Designing a nanobody against a Clostridium DUF4276 family protein

The target was a DUF4276 family protein from Clostridium, or possibly one domain of it. The site was a largely helical surface where lysines and arginines surrounded a phenylalanine.

Target sequence: MNKTLGKKKKLAYIFYEGDTEELFYKRIFFKYLRGVPNKTKNLETGTNINKRIASELCYFLNKKENKGLDIYVYAFTDREGMKSDISEFDGEAIKKALNKKQVKKIENIEAIIMIESWFFYDLEGICDYIGLSYTDSLQRTYSNPERLTHKELQGLFRKGTRRQHYIKGEKGFLEKLDIDKIKRKCTALKEGIHMINEDFGLD

Starting nanobody (VHH): EVQLVESGGGLVQPGRSLTLSCAASGFTVSDYEMGWYRQAPGKQRELVAAIFLPYIYYADSVKGRFTISRDNAKNSIYLQMNSLRPEDTALYYCAAKDVGDTKYPYWGQGTQVTVSS

This is the structural model for those sequences.
């Protein structure tokens, strides 16, 4: 045994809501978090994200095998279904409710408006998937992903010759997107992934 | 019942090629991180390549020589091993895990690759 075991193991505990989010974020995590010990939880849907996160962490940290862990919490959230005011996420409320020294960080990474908005950062990939020519007109029409939603994505899919319906949770679509481009162009995602790697000494 | 069955190992001379196959049953390969591991005698098991499309990972020791691929219709993954070297001699395992898991719950039996003159 080393003369000191002083460093506790670190774990990234990652939360997101929804099946499309799970599929997209797992690909991001595979590529960009390979050296980060992590656990993910799909909260699916519901209200009071702060209480749900605190409950999951409390359950996890009460297990004996987890007493030696330092936990870094990252919540991937969005604005869909919320008011346009301040984010519902409140890391200080979660930390206070848990009252656990093991939780070293609680942060959110927020999508505006929703995960499907981010897919438009790879409009060319969408067009290729659905069999639609990638024209200057389409580029102008879909030029601001933060103003687009799943409804615009559904509309774009209906124009395609190969795939005419957007289906939430379809793996084939996500396997064809240029997720590197999306990560690079979406500041929240880029900075969030950088923060996680930096917190685990990986850059 | 989950099963991973490797095949394609053998004895080859340095510089030659082999293709390993891993047929999966009981789960869909596209839902999981699929990987090839190897273990040489007296050494720890090491990750060689992993696939979770659109992304692929390779260990530095095999980049440019080995190619991992996936065939959804056959529910299988493959490892094309070119320019084989004596240090590639090992028992090669197919493995699967959820990307968020810290443990690999599913392993094959392994297939032996021996590179020797």
């Amino acid at each position: 045994m080393n003369k000191t075991l002083g460093k506790k193991k670190k774990l990234a505990y990652i939360f997101y809501e929804g099946d499309t989010e799970e599929l997209f974020y797992k690909r991001i995590f595979f590529k960009y978090l390979r050296g980060v010990p992590n656990k993910t939880k799909n909260l699916e849907t519901g209200t009071n994200i702060n209480k749900r996160i605190a409950s999951e962490l409390c359950y996890f940290l009460n297990k004996k095998e987890n007493k030696g862990l330092d936990i870094y919490v990252y919540a991937f959230t969005d604005r869909e279904g919320m008011k346009s005011d301040i984010s519902e996420f409140d890391g200080e409320a979660i930390k206070k409710a848990l009252n656990k020294k093991q939780v070293k960080k609680i942060e959110n990474i927020e999508a505006i408006i929703m995960i499907e908005s981010w897919f438009f950062y790879d409009l060319e990939g969408i067009c290729d998937y659905i069999g639609l020519s990638y024209t200057d007109s389409l580029q102008r029409t879909y030029s601001n992903p933060e103003r687009l939603t799943h409804k615009e994505l559904q509309g774009l899919f209906r124009k395609g010759t190969r795939r005419q319906h957007y289906i939430k949770g379809e793996k084939g679509f996500l396997e064809k997107l240029d997720i590197d481009k999306i990560k690079r162009k979406c500041t929240a995602l880029k900075e969030g992934i950088h923060m996680i790697n930096e917190d685990f000494g990986l850059d | 019942e989950v099963q991973l069955v490797e095949s394609g190992g053998g004895l080859v001379q340095p510089g030659r090629s082999l293709t390993l196959s891993c047929a999966a049953s009981g789960f869909t390969v596209s839902d999981y991180e699929m990987g090839w591991y190897r273990q040489a005698p007296g050494k720890q098991r090491e990750l060689v390549a992993a696939i979770f499309l659109p992304y692929i990972y390779y260990a530095d020791s095999v980049k440019g020589r080995f190619t991992i691929s996936r065939d959804n219709a056959k529910n299988s993954i493959y490892l094309q091993m070119n320019s084989l070297r004596p240090e590639d001699t090992a028992l090669y395992y197919c493995a699967a895990k959820d990307v968020g898991d810290t443990k690999y719950p599913y392993w094959g039996q392994g297939t032996q690759v021996t590179v020797s003159s």

All structures and binding outcomes here were computed, not measured. Residues are numbered sequentially along each chain, without an antibody numbering scheme. Each mutant was made from, and compared with, the best design so far, called the template. At the outset, the binder's CDR2 loop lay over target R27 and F30, while CDR1 reached target K171 and R34, and CDR3 reached target K26.

The first mutant was V99G, at a CDR3 valine that rested against target K26 and F30. The prediction was a large reduction in binding. No reliable bound arrangement emerged, so there were no new contacts to inspect. Glycine probably gave up nonpolar contact and loosened the loop.

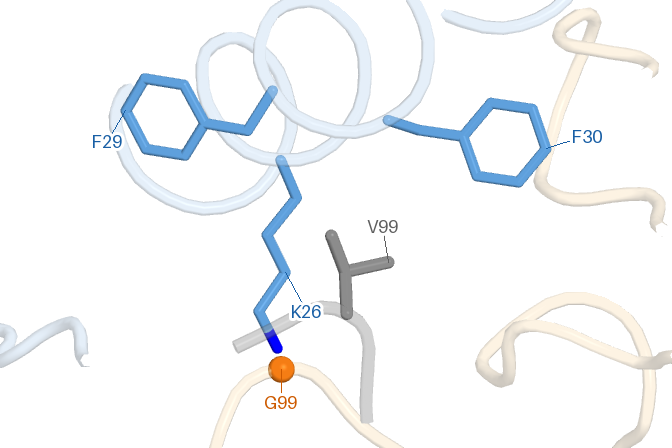
V99G is overlaid on the template's pose near target K26 and F30, with the old side chain gray, the new residue orange and the target blue. Here and below, any dashes link polar atoms that lie close in one sampled model; the text counts only contacts that most of the models share.

S30E+E33W+Y57W altered binder S30, which hydrogen-bonded to target K171; E33, which touched target F30 and formed a salt bridge with R34; and Y57, which leaned on that same arginine. With these changes, predicted binding went far down, and the binder could not be placed with confidence. Losing the charge pair or crowding in two tryptophans could each have been responsible.

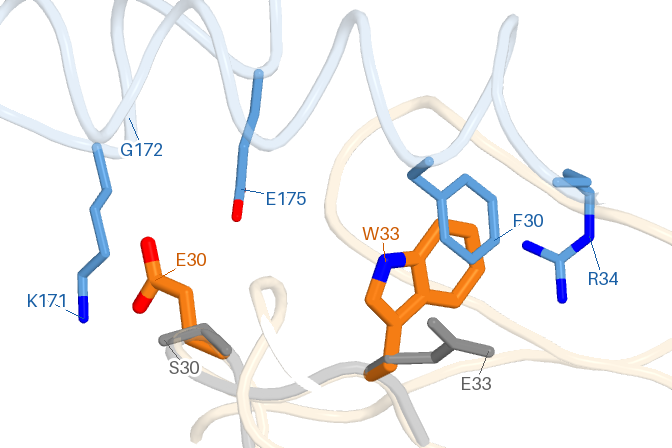
E33W and S30E are overlaid on the template's pose near target F30, R34 and K171.

S30Y+L53V replaced the same CDR1 serine and shortened CDR2's L53, whose side chain met target E175 and whose backbone hydrogen-bonded to target R27. As far as predicted binding went, the pair was beneficial, and it became the template. Y30 lay against target K171 and hydrogen-bonded to E175, while V53 kept only the backbone bond. Elsewhere, binder G100 gained a backbone-to-backbone hydrogen bond with target T40, and binder Y55 lost its contacts with target D180. Tyrosine plausibly suited its spot by offering a ring to the lysine's carbon chain and a hydroxyl to the glutamate, though neither change was tested alone.

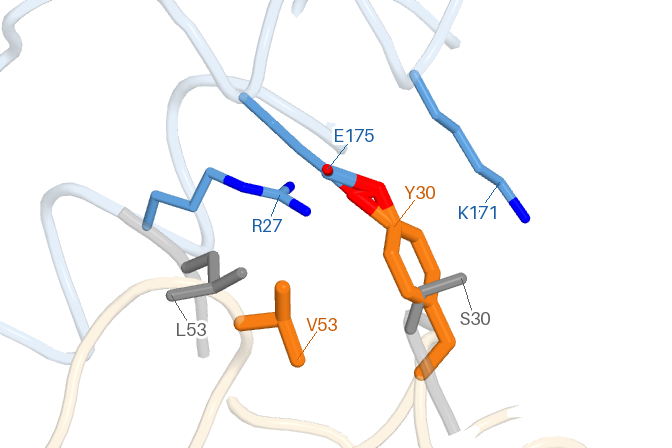
S30Y and L53V are shown with target R27, K171 and E175.

Y30S+P54G+Y55F took that tyrosine away from target K171 and E175 and altered two CDR2 residues: P54, which grazed target R27 and E175, and Y55, which lay against target R27, F30, K31 and I179. Versus the template, it was predicted to bind far worse. Its placement was uncertain. Lost tyrosine contacts and a more flexible CDR2 were both plausible causes.

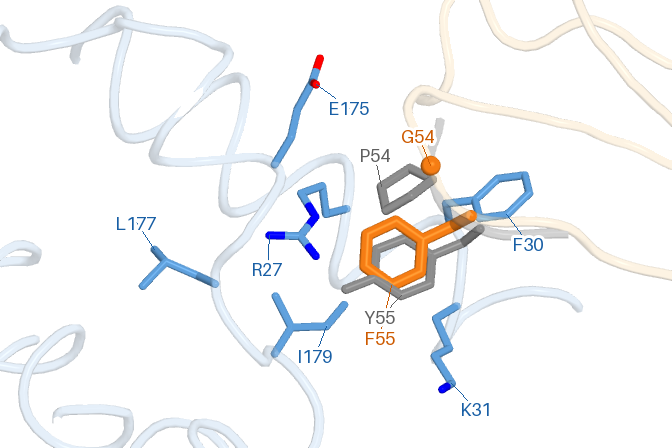
Y55F and P54G are shown with target R27, F30, K31, E175 and I179.

D31G+E33Q+Y55N replaced the CDR1 acids paired with target K171 and R34, along with the Y55 ring beside target R27 and F30. The computed verdict was sharply reduced binding, with no dependable model of the complex. Glutamine keeps roughly the shape of glutamate but lacks its charge, so giving up two salt bridges on this basic surface was a likely cost.

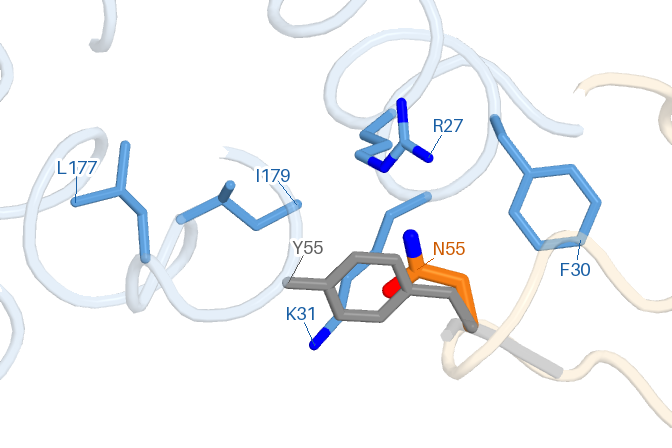
Y55N is overlaid on the template's pose near target R27, F30, K31 and I179.

F52V+Y104A shrank CDR2's F52, which nestled among target K26, R27 and F30, and CDR3's Y104, which had no consistent target contact. These changes sent predicted binding far below the template's, and left the bound geometry unresolved. Valine probably could not fill the phenyl ring's space, although Y104 might have mattered by supporting its own loop.

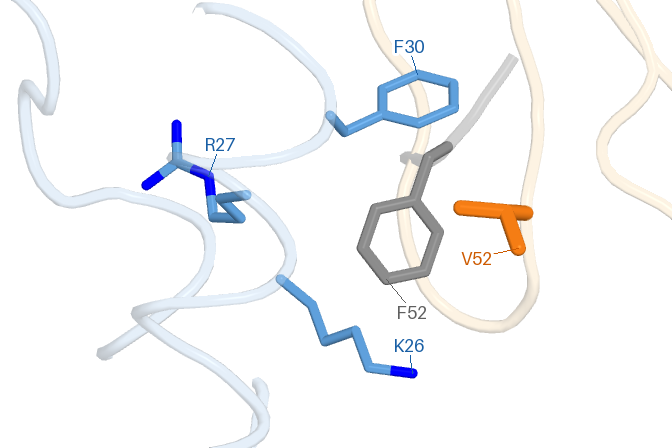
F52V is shown with target K26, R27 and F30.

F52D changed only that phenylalanine, putting an acid where the ring had met target K26, R27 and F30. For modelled binding, this was severely detrimental, and no convincing complex formed. Nearby positive charges did not rescue it. The position seemed to need a broad nonpolar face against the target's ring and the carbon stems of its basic side chains.

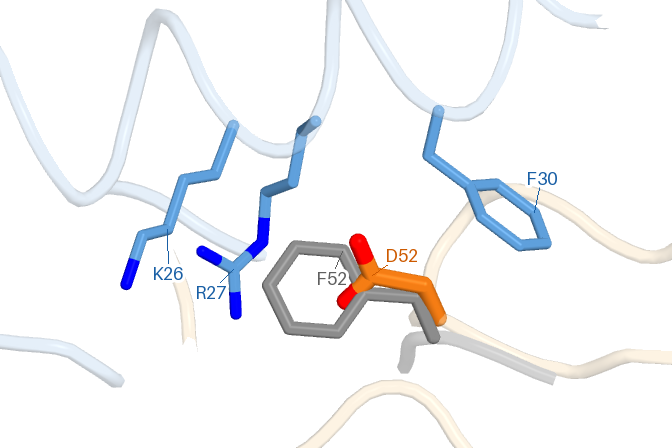
F52D is overlaid on the template's pose near target K26, R27 and F30.

E33V replaced the glutamate that touched target F30 and paired with R34. Compared with the template, the mutant was expected to bind much worse, and it found no clear position on the target. This single change showed that E33 mattered in the predictions, probably because its length and charge let it reach the arginine.

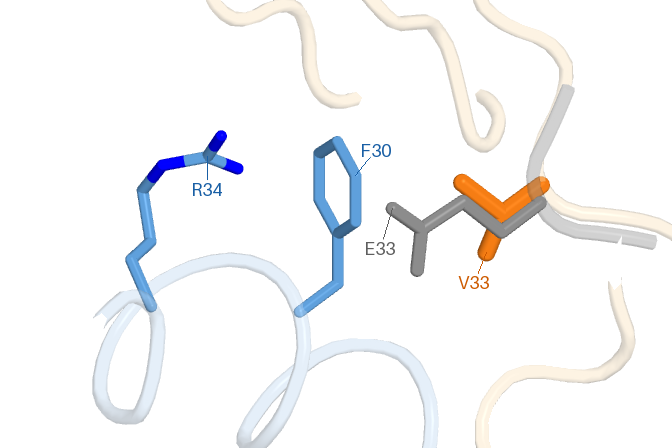
E33V is shown with target F30 and R34.

Y30N+F52I+Y104N removed three binder rings: one at target K171 and E175, one at target K26, R27 and F30, and one without a regular partner. The prediction called for greatly reduced binding and offered no trustworthy structure. Isoleucine is hydrophobic but branched, so it may have been a poor substitute for flat F52, though the other changes could share the blame.

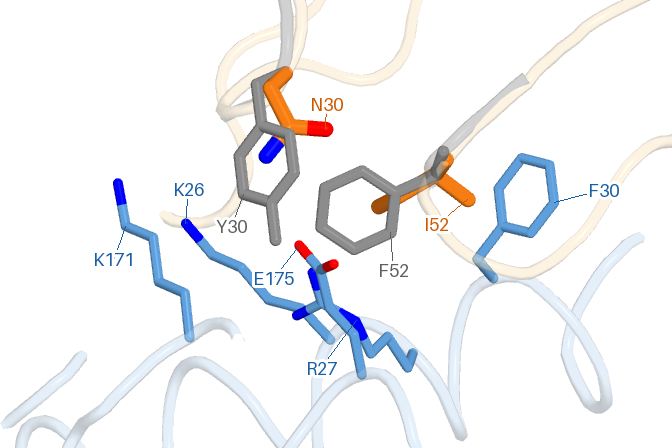
F52I and Y30N are overlaid on the template's pose near target K26, R27, F30, K171 and E175.

Y30Q+V53W+Y55M altered the tyrosine at target K171 and E175, the valine whose backbone held target R27, and the tyrosine spanning target R27, F30, K31 and I179. With this trio on the binder, computed binding dropped steeply. No placement was secure enough to show why, but tryptophan may have crowded CDR2 while two existing rings were lost.

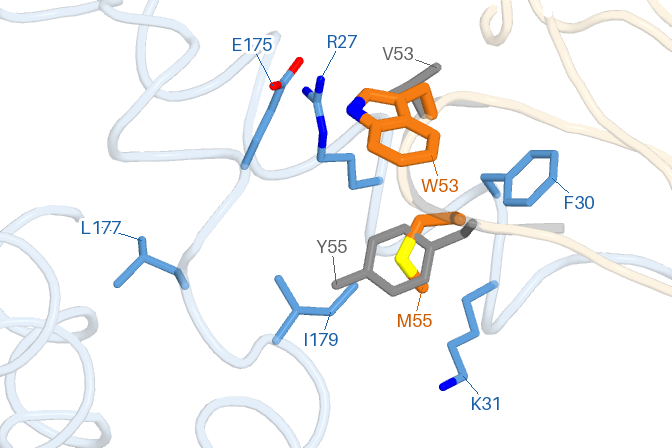
Y55M and V53W are shown with target R27, F30, K31, E175 and I179.

G100K added a long, positive side chain to the CDR3 glycine whose backbone paired with target T40. In terms of predicted binding, it was detrimental, and the complex was poorly defined. Glycine allows close approaches and unusual backbone angles, either of which the contact with this target strand may have required.

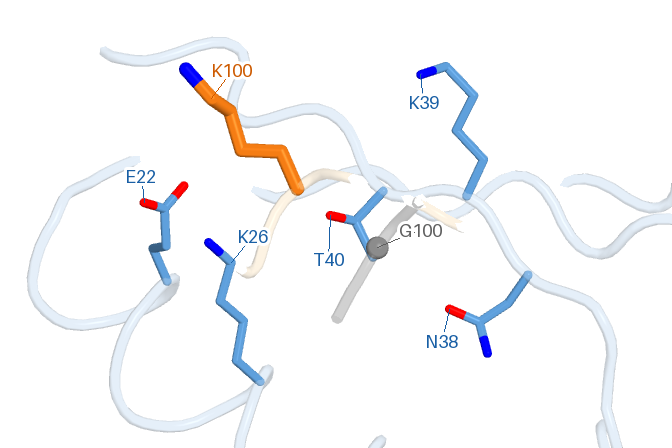
G100K is overlaid on the template's pose near target E22, K26, K39 and T40.

F52I+P54G+D101E changed the ring at target K26, R27 and F30, the proline brushing target R27 and E175, and a CDR3 aspartate lightly touching target N38 and K39. Against the template, it was predicted to bind far worse, with no settled arrangement. This fitted the other losses seen on replacing F52, without isolating that change as the cause.

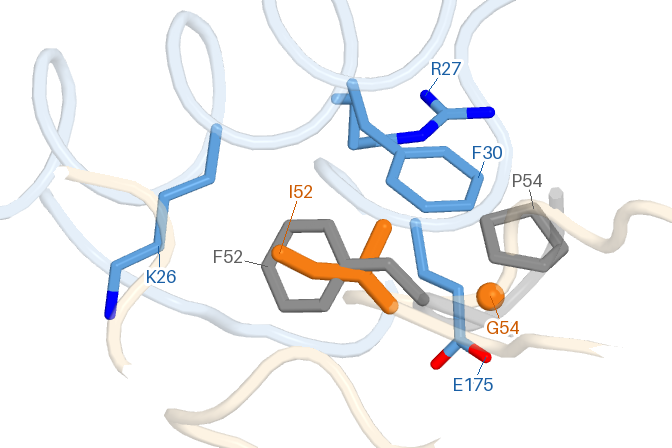
F52I and P54G are shown with target K26, R27, F30 and E175.

G100H put a histidine at the glycine bonded to target T40. The predicted effect was reduced binding, again without a reliable structure. Since histidine is mostly uncharged, bulk or backbone restriction seemed a better explanation for both G100 mutants than charge repulsion.

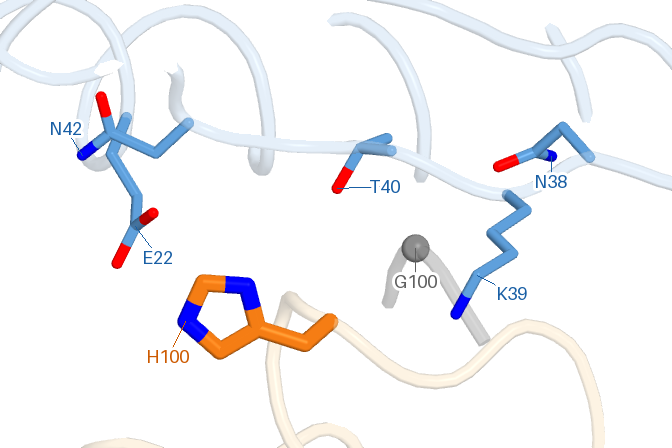
G100H is overlaid on the template's pose near target N38, K39 and T40.

A50W enlarged a CDR2 alanine that sat against target F30. With tryptophan there, modelled binding went far down, and the binder's position became uncertain. Binder E33 and F52 already touched the same target ring, so there was probably room for only a small side chain.

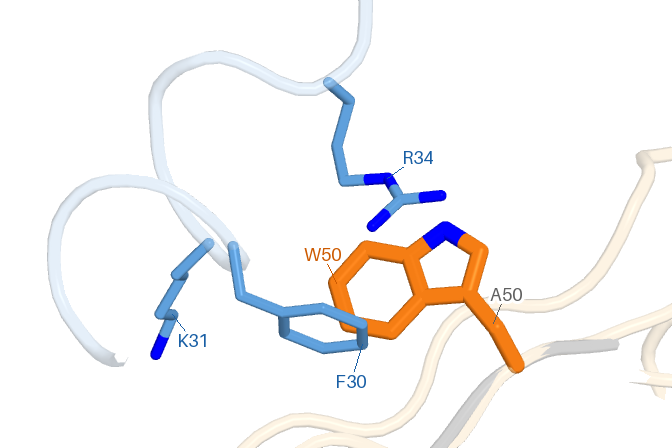
A50W is overlaid on the template's pose near target F30, K31 and R34.

Y55D+D101G+T102N replaced the tyrosine lying on target R27, F30, K31 and I179, the aspartate grazing target N38 and K39, and a CDR3 threonine resting on target L11 and N38. As far as predicted binding went, the set was highly beneficial, and it became the template. D55 formed a salt bridge with target R27 and still touched F30. G101 only brushed target N38 and T40, N102 only brushed target K39, and binder V53 lost its backbone bond to target R27. The new charge pair was the most visible explanation, but the CDR3 changes could also have contributed.

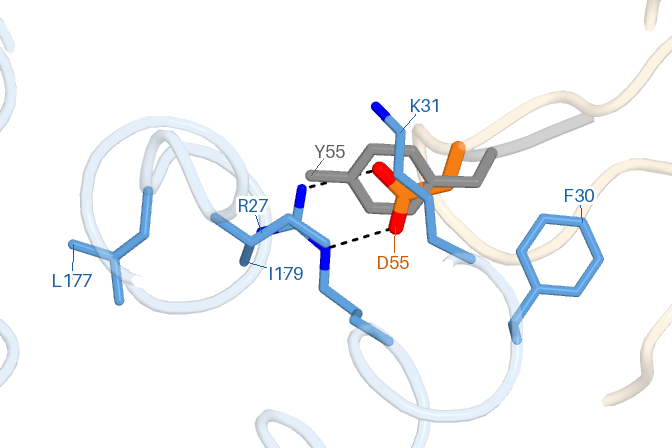
Y55D is shown with target R27, F30, K31 and I179.

V53Q+P54W changed two CDR2 neighbours, both now touching target E175, with the proline also against target R27. Versus the template, the mutant was computed to bind far worse. W54 kept the proline's partners and added a hydrogen bond to the backbone of target E175, but Q53 only skimmed target R27, and binder F52 lost its contact with that arginine. The larger residues may have disturbed the central packing by more than one new bond could repay.

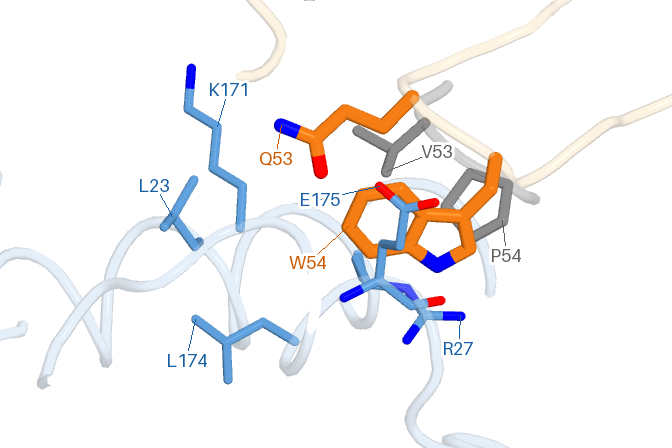
P54W and V53Q are shown with target L23, R27, K171 and E175.

P54G+D98P+V99G altered the proline at target R27 and E175 and two residues holding target K26: D98 through a salt bridge, and V99 through packing and a backbone hydrogen bond. The prediction was reduced binding. G54 made no lasting contact, P98 hydrogen-bonded to target K26 through its backbone, and G99 scarcely reached that lysine. Binder Y30 gained packing against target E175, apparently too little to offset the lost charge pair and nonpolar contacts.

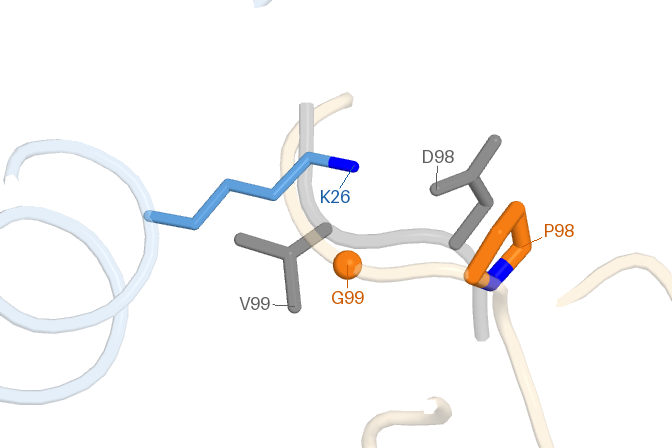
V99G and D98P are shown with target K26.

I56T placed a smaller, polar residue at a CDR2 isoleucine that only just touched target F30. With this change, predicted binding went up, and the mutant became the template. T56 touched that ring just as lightly, so the contacts did not explain the gain.

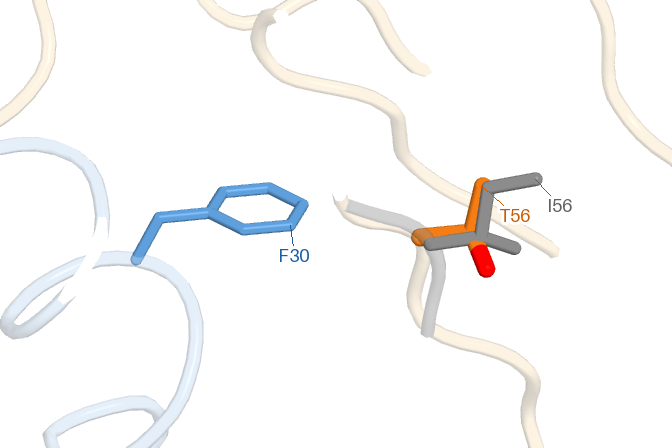
I56T is shown with target F30.

The best design overall carried S30Y+L53V+Y55D+I56T+D101G+T102N. It was predicted to bind far better than the start, with a confidently modelled interface.

Final sequence: EVQLVESGGGLVQPGRSLTLSCAASGFTVYDYEMGWYRQAPGKQRELVAAIFVPDTYYADSVKGRFTISRDNAKNSIYLQMNSLRPEDTALYYCAAKDVGGNKYPYWGQGTQVTVSS

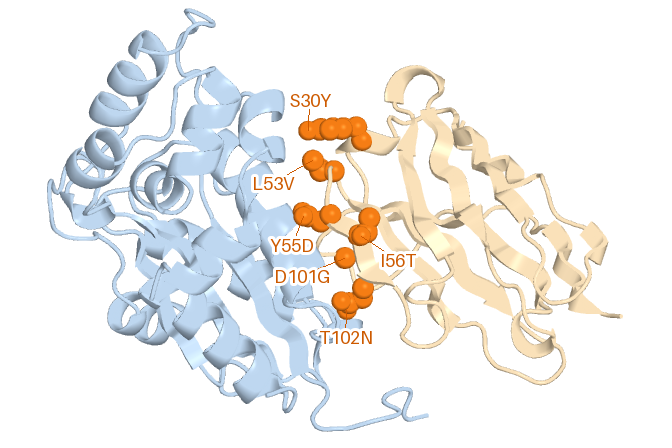
The whole final complex is shown with the target pale blue, the binder pale orange and the side chains that differ from the start as orange spheres.

For this target, the predictions favored a snug nonpolar centre bordered by acids. At the centre, binder F52 laid an aromatic ring against target L23, K26, R27 and F30, with small A50 beside target F30 and V99 against target K26. Around it, binder D31, E33, D55 and D98 paired with target K171, R34, R27 and K26, respectively, although only E33 among these was tested alone. Binder Y30 added packing and a hydrogen bond at target K171 and E175, and binder Y57 rested on target R34. Compact residues at binder positions 53 and 54, threonine at 56 and glycine at 100 completed the preferred pattern.

The predictions disfavored replacing the binder's F52 ring, removing its paired acids, trimming V99 to glycine, or adding bulk at positions 50 and 100 or at 53 and 54 together. Placement appeared to matter more than net charge: aspartate belonged to a large predicted gain at binder position 55, where it could pair with target R27, but caused a large predicted loss at position 52, in the middle of the packing.